The starting design was a three-helix minibinder of 71 residues, modelled against an SRPBCC family protein from Acidobacteriota. All structures and binding effects described here are computed predictions, not experimental results.

Target sequence: MSVDARDEIVIERPRKDVAEVMLEPKYDKLWITGLTNCFPQSPGLMREGLKFERVGTLLGRHYSCQYLVTRSDGESFAEIAADEPFQMKIRYDLAETDGGTAAKIRIQSIGENEYKLPAPALNKAIAEWIAGDLKRLKKRVEDGVD

Starting binder: GRLRRRFERALRRAERTDDWRILFFAEILWIAFQLYEDLEEDGDDGDAEEIEEFLEDVIEALEEIEERLDQ

Modelled complex:
Amino acid sequence: MSVDARDEIVIERPRKDVAEVMLEPKYDKLWITGLTNCFPQSPGLMREGLKFERVGTLLGRHYSCQYLVTRSDGESFAEIAADEPFQMKIRYDLAETDGGTAAKIRIQSIGENEYKLPAPALNKAIAEWIAGDLKRLKKRVEDGVD
Amino acid sequence: GRLRRRFERALRRAERTDDWRILFFAEILWIAFQLYEDLEEDGDDGDAEEIEEFLEDVIEALEEIEERLDQ
Repeated sequence: MSVDARDEIVIERPRKDVAEVMLEPKYDKLWITGLTNCFPQSPGLMREGLKFERVGTLLGRHYSCQYLVTRSDGESFAEIAADEPFQMKIRYDLAETDGGTAAKIRIQSIGENEYKLPAPALNKAIAEWIAGDLKRLKKRVEDGVD
Repeated sequence: GRLRRRFERALRRAERTDDWRILFFAEILWIAFQLYEDLEEDGDDGDAEEIEEFLEDVIEALEEIEERLDQ
């Protein structure tokens, strides 16, 4: 089974403003679905080697997940690795456009997954999750993070 | 609906697990199901068959998760 899900949205703000929210883990709880909190090991924008923990609820149950930023320029992209719920690479991309910033999220499975789920349905569900997160990110950046 | 009842039954069985990875997949499928159910209520006849097929795929995926709980 393989996952490769993605979506993007145009946020009507300069790329720097989007990056200050999207690439700053302390703001994850403001836009990522189901998150209660995010605990980066050190403050600041995503950069190679930064570890952070996301904490939230799933169907009324508490969960915690560990993440590692494997690559980032702190401006236009980040790559994030996670081992749970499956081994995955999460890619954020920010590109300047005439209307603002195109913000993209892509999630790819890496390695073998012990669950034999239908990949088309799972990819669609993850893409809908991504779409919802991006809409919240747009609202937060355009309205301000406060 | 009949699909909603199948989905809810499978979801309740999946919720009995302490395996948060299974709960994660069930949550994702629940979100997709809710979004597509809302579209079905607002959609026209042109999309009805495609929406129903996707909902069946979501339900089957959740039922496969539920079957793993019986092992």

The binder's second helix supplied most of the interface, laying Trp20, Phe24, Phe25 and Ile28 on a largely hydrophobic target surface that included Leu58, Pro85, Phe86 and Trp129. The first helix and following loop met target Leu59 and Arg61, while the third helix ran along target residues Glu114 to Lys124. Mutated positions below always belong to the binder.

## Glu15→Phe + Leu23→Ile

Glu15 rested on target Leu59 and hydrogen-bonded through its backbone to Arg61, which Leu23 also touched. This mutant was predicted to bind about as avidly as the current lead, still the starting design. Phe15 kept the same contacts, plausibly because a backbone bond needs no particular side chain, and Ile23 shifted to target Leu58 and Leu59. Neither mutation was kept.

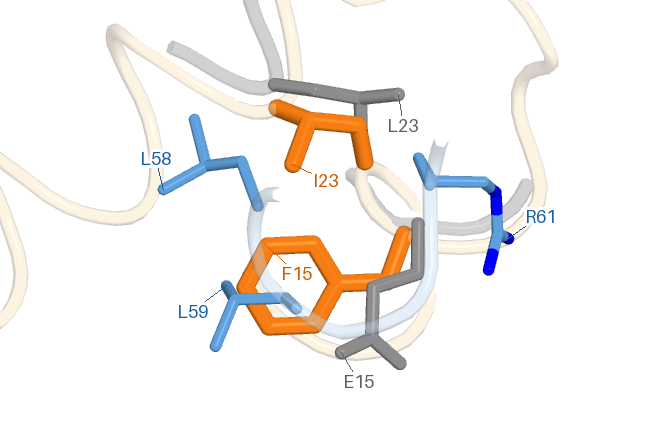
Glu15→Phe + Leu23→Ile near target Leu58, Leu59 and Arg61, with old side chains gray, new ones orange and target residues blue. The close-ups each come from a single predicted structure, whose polar contacts are dashed; the discussion ignores those that don't recur across predictions.

## Leu11→Met + Leu23→Ile

Leu11, in the first helix, grazed target Leu59, and Leu23 lay against Arg61. The binder bearing both mutations was expected to stick worse than the current lead. It found no reliable placement. Since Ile23 had been tolerated alongside Phe15, suspicion fell on the flexible methionine, though it was never tested alone.

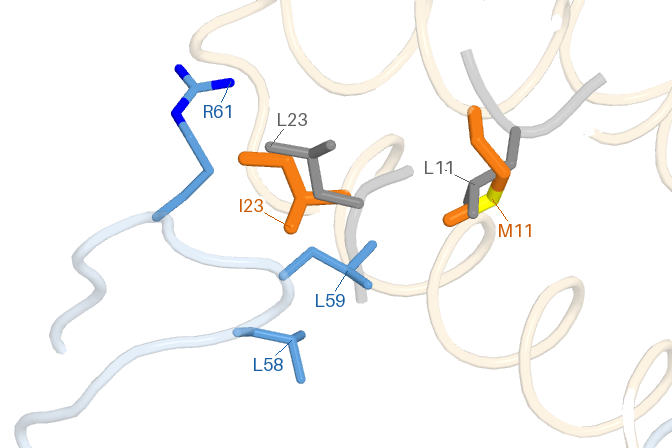
Leu11→Met + Leu23→Ile near target Leu58, Leu59 and Arg61.

## Asp19→Gln

Loop residue Asp19 only brushed target Tyr115. The modelled complex held together less tightly than that of the current lead. Its arrangement was uncertain, so contacts offered no explanation. Aspartate often caps the start of a helix, a role glutamine may have filled poorly.

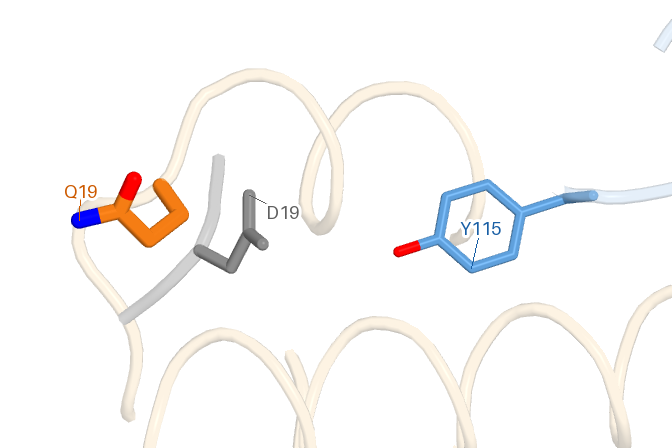
Asp19→Gln beside target Tyr115.

## Asp18→Tyr + Asp57→Glu

Asp18 formed a salt bridge with target Arg61, and Asp57, in the third helix, skimmed Ala121. Together the mutations left predicted binding roughly where it was. Tyr18 hardly reached Arg61, while the longer Glu57 settled on target Pro118. Either the salt bridge mattered little or new packing offset its loss. The lead stayed unchanged.

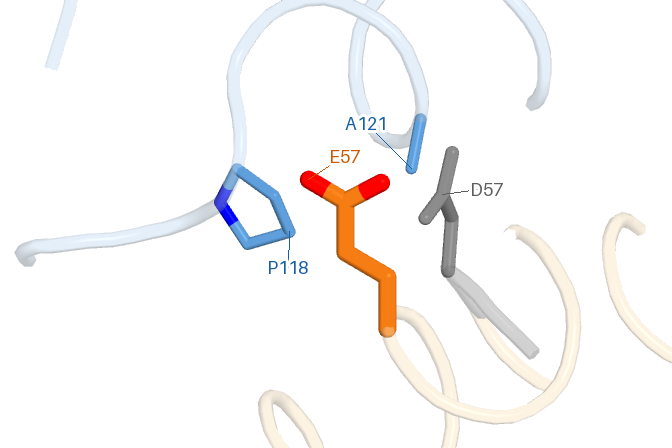
Asp57→Glu near target Pro118 and Ala121.

## Ile28→Val + Ile65→Val

Ile28 sat among target Ala125, Ile126 and Trp129, and Ile65 touched Leu117. The mutant was likely to bind about as well as the current lead. Val28 traded Ile126 for Leu122, and Val65 moved to Tyr115. Both smaller side chains apparently found adequate packing, but neither was adopted.

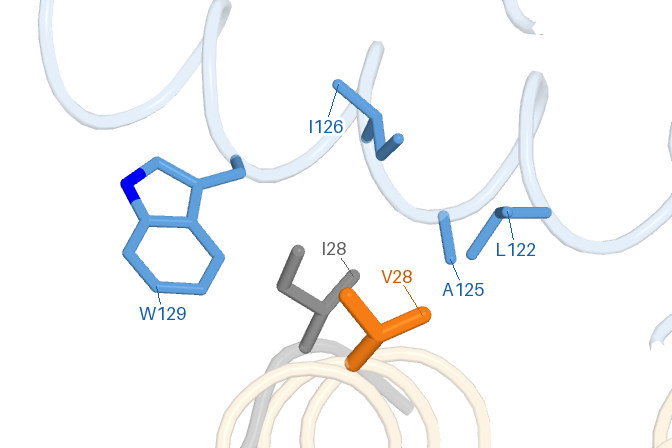
Ile28→Val among target Leu122, Ala125, Ile126 and Trp129.

## Leu3→Val

Leu3, near the beginning of the first helix, had no lasting contact with the target. The binder carrying valine was predicted to stick better than the current lead, and replaced it. Val3 also stayed clear, but Leu23 gained target Leu58 and Leu59, Ile28 gained Leu122, and Phe24 lost Trp129. Any benefit was presumably indirect, through the way the helices sat.

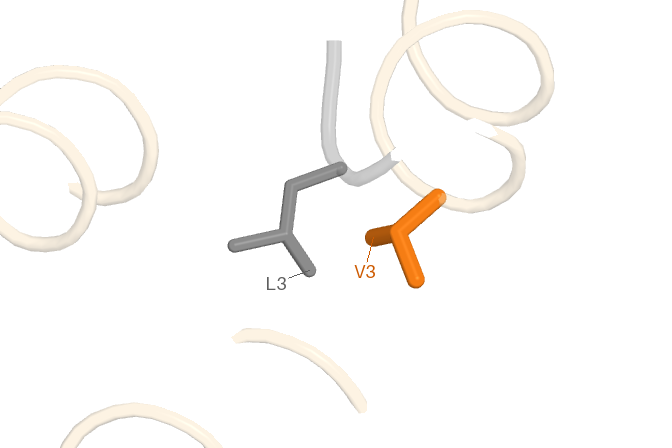
Leu3→Val, with no target residue close enough to draw.

## Leu23→Ile + Phe25→Met

Leu23 now touched target Leu58, Leu59 and Arg61, while Phe25 nestled among Met1, Phe86, Tyr115, Leu117 and Leu122. The computed complex was less tightly bound than the current lead's. Ile23 retained its partners, but Met25 lost Met1 and Tyr115. This suggested that a broad ring filled the site better than a slender chain, although Ile23 could have contributed.

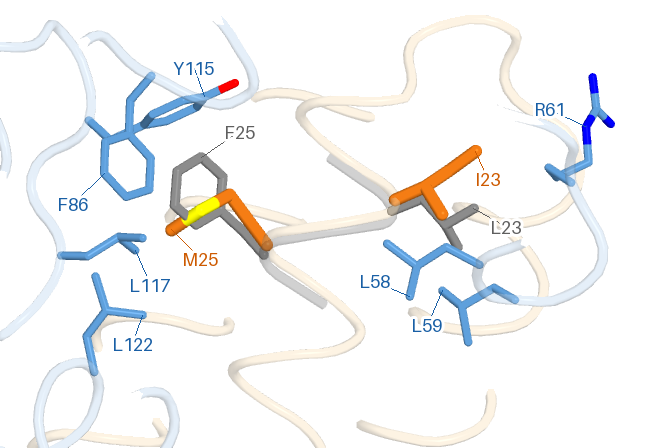
Leu23→Ile + Phe25→Met among target Leu58, Leu59, Arg61, Phe86, Tyr115, Leu117 and Leu122.

## Trp20→Leu + Phe54→Leu

Trp20 covered target Tyr63, Cys65, Glu84 and Pro85 and hydrogen-bonded to Glu84. Phe54 leaned on Ala121 and Lys124. The pair shifted predicted binding favorably and was carried forward. Leu20 kept only Tyr63 and Pro85, and Leu54 only Ala121. Elsewhere, however, Glu27 hydrogen-bonded to the backbone of target Leu59, and Glu50 formed a salt bridge with Lys124. Shedding bulk may have let the binder seat better, though neither mutation could be credited alone.

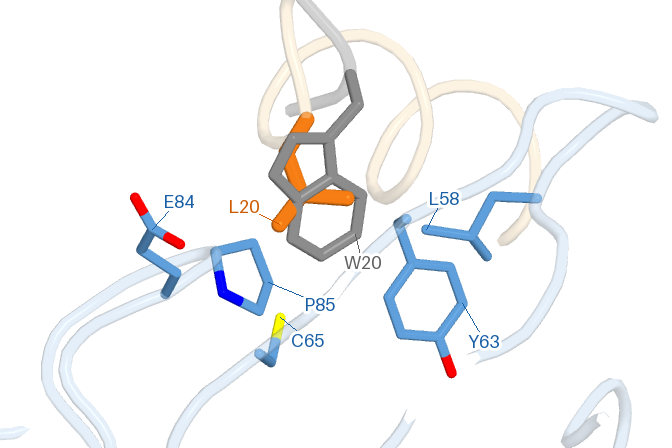
Trp20→Leu near target Leu58, Tyr63, Cys65, Glu84 and Pro85.

## Thr17→Ser + Arg68→Glu

Thr17 made a backbone hydrogen bond to target Arg61. Arg68 touched Tyr115 and held Glu114 by both a salt bridge and a bond to its backbone. This mutant was expected to bind less avidly than the current lead. Ser17 preserved its bond, but Glu68 put a negative charge beside target Glu114. Repulsion was a likely cause, possibly compounded by the loss of threonine's methyl group.

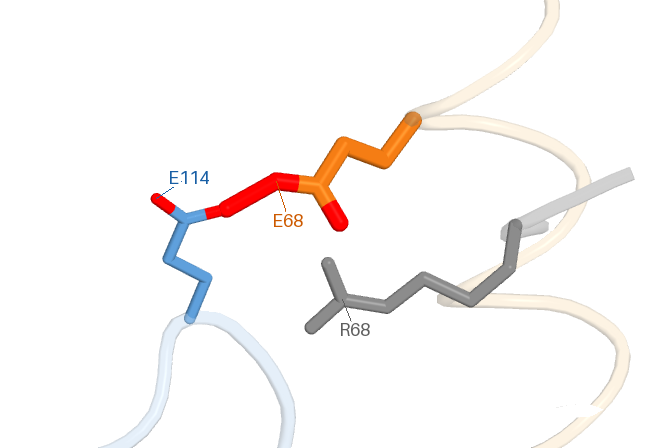
Arg68→Glu beside target Glu114, with the old binder laid onto the new pose.

## Glu27→Phe + Glu50→Trp

Glu27 bonded to the backbone of target Leu59 and lay against Trp129, while Glu50 paired with Lys124. The binder with both aromatics was predicted to stick far worse than the current lead. No dependable pose emerged. Neither ring could accept the hydrogen bonds that a carboxylate could, and their bulk may also have crowded the interface.

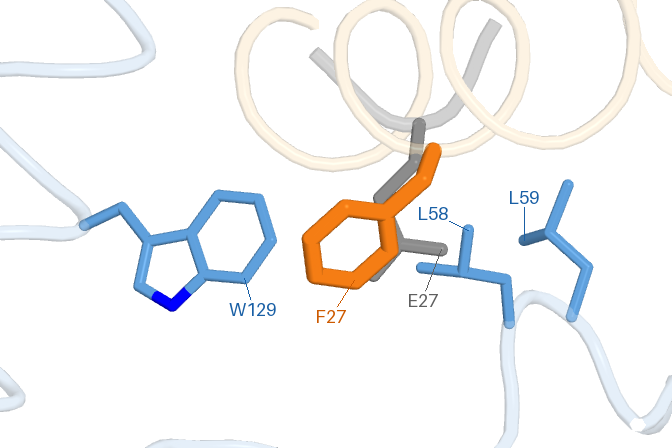
Glu27→Phe near target Leu58, Leu59 and Trp129.

## Leu11→Phe + Leu35→Phe

Leu11 rested on target Leu59, and Leu35, in the second helix, on Lys124 and Glu128. The modelled complex was looser than the current lead's. Phe11 still met Leu59, but Phe35 lost Lys124 and scarcely reached Glu128, while binder Glu15 and Leu23 slipped off Leu59. The larger rings perhaps nudged the binder out of position.

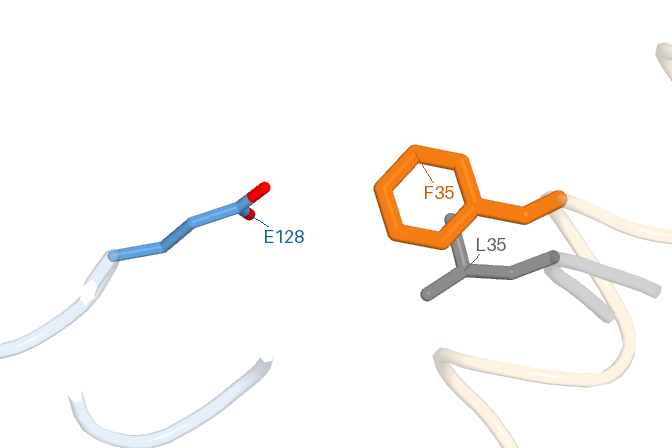
Leu35→Phe beside target Glu128, with the old binder laid onto the new pose.

## Leu20→Phe + Leu54→Phe

Leu20 touched target Tyr63 and Pro85, and Leu54 touched Ala121. Placed in the current lead, the phenylalanines shifted predicted binding sharply for the worse. Phe20 added target Leu58, Cys65 and Glu84, and Phe54 kept Ala121. Yet Glu27 lost its hydrogen bond to Leu59, and binder Asp57 and Glu60 left Ala121 and Pro118. Extra local contact seemed to come at the expense of overall fit, consistent with the earlier gain from leucines here.

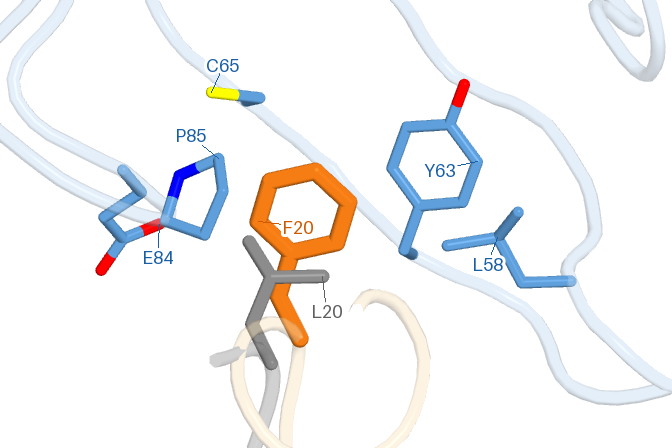
Leu20→Phe near target Leu58, Tyr63, Cys65, Glu84 and Pro85.

## Phe24→Asp + Ile28→Val

Phe24 lay on target Pro85 and Phe86, and Ile28 on Leu122, Ile126 and Trp129. The mutant was likely to bind much less avidly than the current lead. It could not be placed with confidence. Val28 had been tolerated in an earlier background, so the likelier cause was Asp24, which would have buried a charge in a hydrophobic patch.

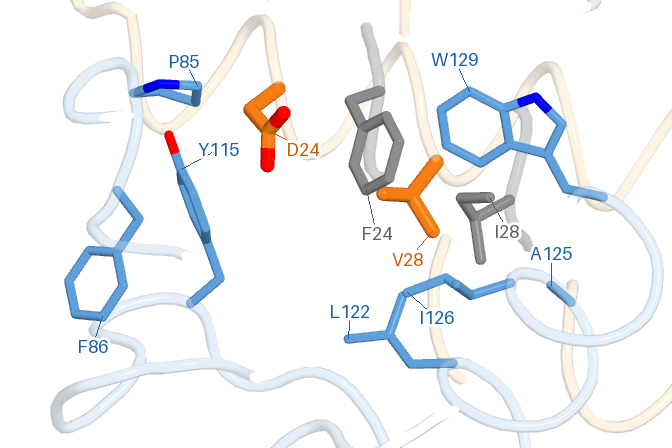
Phe24→Asp + Ile28→Val among target Pro85, Phe86, Tyr115, Leu122, Ala125, Ile126 and Trp129.

## Glu15→Asp + Leu20→Ala

Glu15 contacted target Leu59 and Arg61, and Leu20 sat on Tyr63 and Pro85. The binder with both side chains shortened was expected to stick far worse than the current lead. Its position on the target was unresolved. Alanine may have left a gap at position 20, and aspartate, a poor helix former, may have unsettled the first helix.

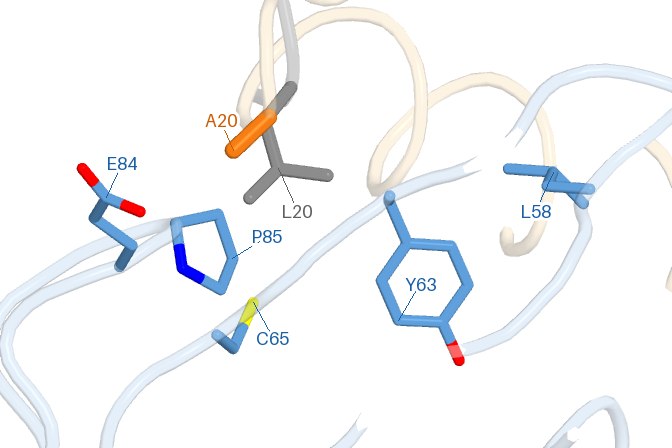
Leu20→Ala near target Leu58, Tyr63, Cys65, Glu84 and Pro85.

## Thr17→Ala

Thr17 reached target Arg61 from the loop through a backbone hydrogen bond. The computed complex was much less tightly bound than the current lead's. The bond survived, but binder Leu23, Asp57 and Glu60 lost target Leu59, Ala121 and Pro118, respectively. Threonine's side chain may have shaped the loop and so positioned the helices, which would also fit the decline seen in the Ser17 mutant.

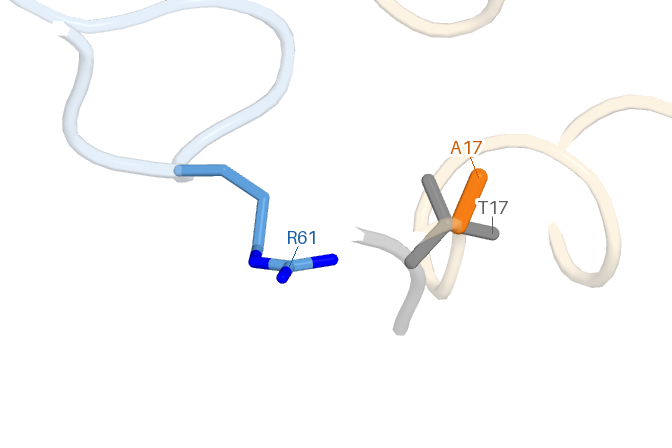
Thr17→Ala beside target Arg61.

## Phe7→Met + Trp30→Glu

Neither Phe7, in the first helix, nor Trp30, in the second, touched the target consistently. The pair moved predicted binding in a favorable direction, giving a new lead. Met7 remained off the interface and Glu30 just grazed target Leu59. Leu20 picked up Leu58, while Glu27 and Ile65 lost packing against Leu59 and Tyr115. These small shifts did not explain the gain.

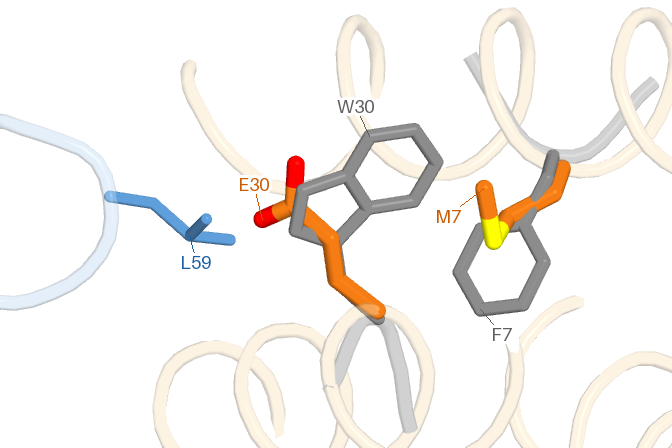
Phe7→Met + Trp30→Glu, with target Leu59.

## What the predictions favored

The best design combined Leu3→Val + Phe7→Met + Trp20→Leu + Trp30→Glu + Phe54→Leu. It was predicted to bind far better than the starting design, with a confidently modelled interface.

Final binder: GRVRRRMERALRRAERTDDLRILFFAEILEIAFQLYEDLEEDGDDGDAEEIEELLEDVIEALEEIEERLDQ

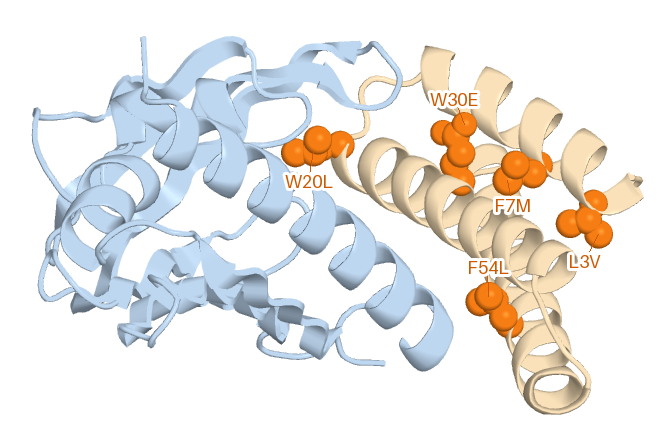
The whole final complex, with the target pale blue, the binder pale orange and side chains differing from the start as orange spheres.

The predictions favored a hydrophobic face on the binder's second helix. Phe24 and Phe25 supplied rings around target Phe86, while Leu23, Ile28, Ile31 and Leu35 extended aliphatic packing from target Leu58 and Leu59 to Trp129 and Lys124. At positions 20 and 54, paired medium-sized leucines did better than paired aromatics.

Around that core, the models favored Glu27 bonding to the backbone of target Leu59, and a positive side chain at 68 facing target Glu114, which binder Arg21 also engaged. Binder residues 15 to 17 held target Arg61 through backbone bonds, and single mutations supported keeping Thr17 and Asp19 in the loop.

Although mostly drawn from paired mutations, the results argued against charge at 24, an acid at 68, methionine at 25, alanine at 20, and aromatics replacing Glu27 and Glu50 or Leu11 and Leu35. Added contacts alone were a poor guide, since the predictions appeared to favor side chains that let the whole binder sit well on this target.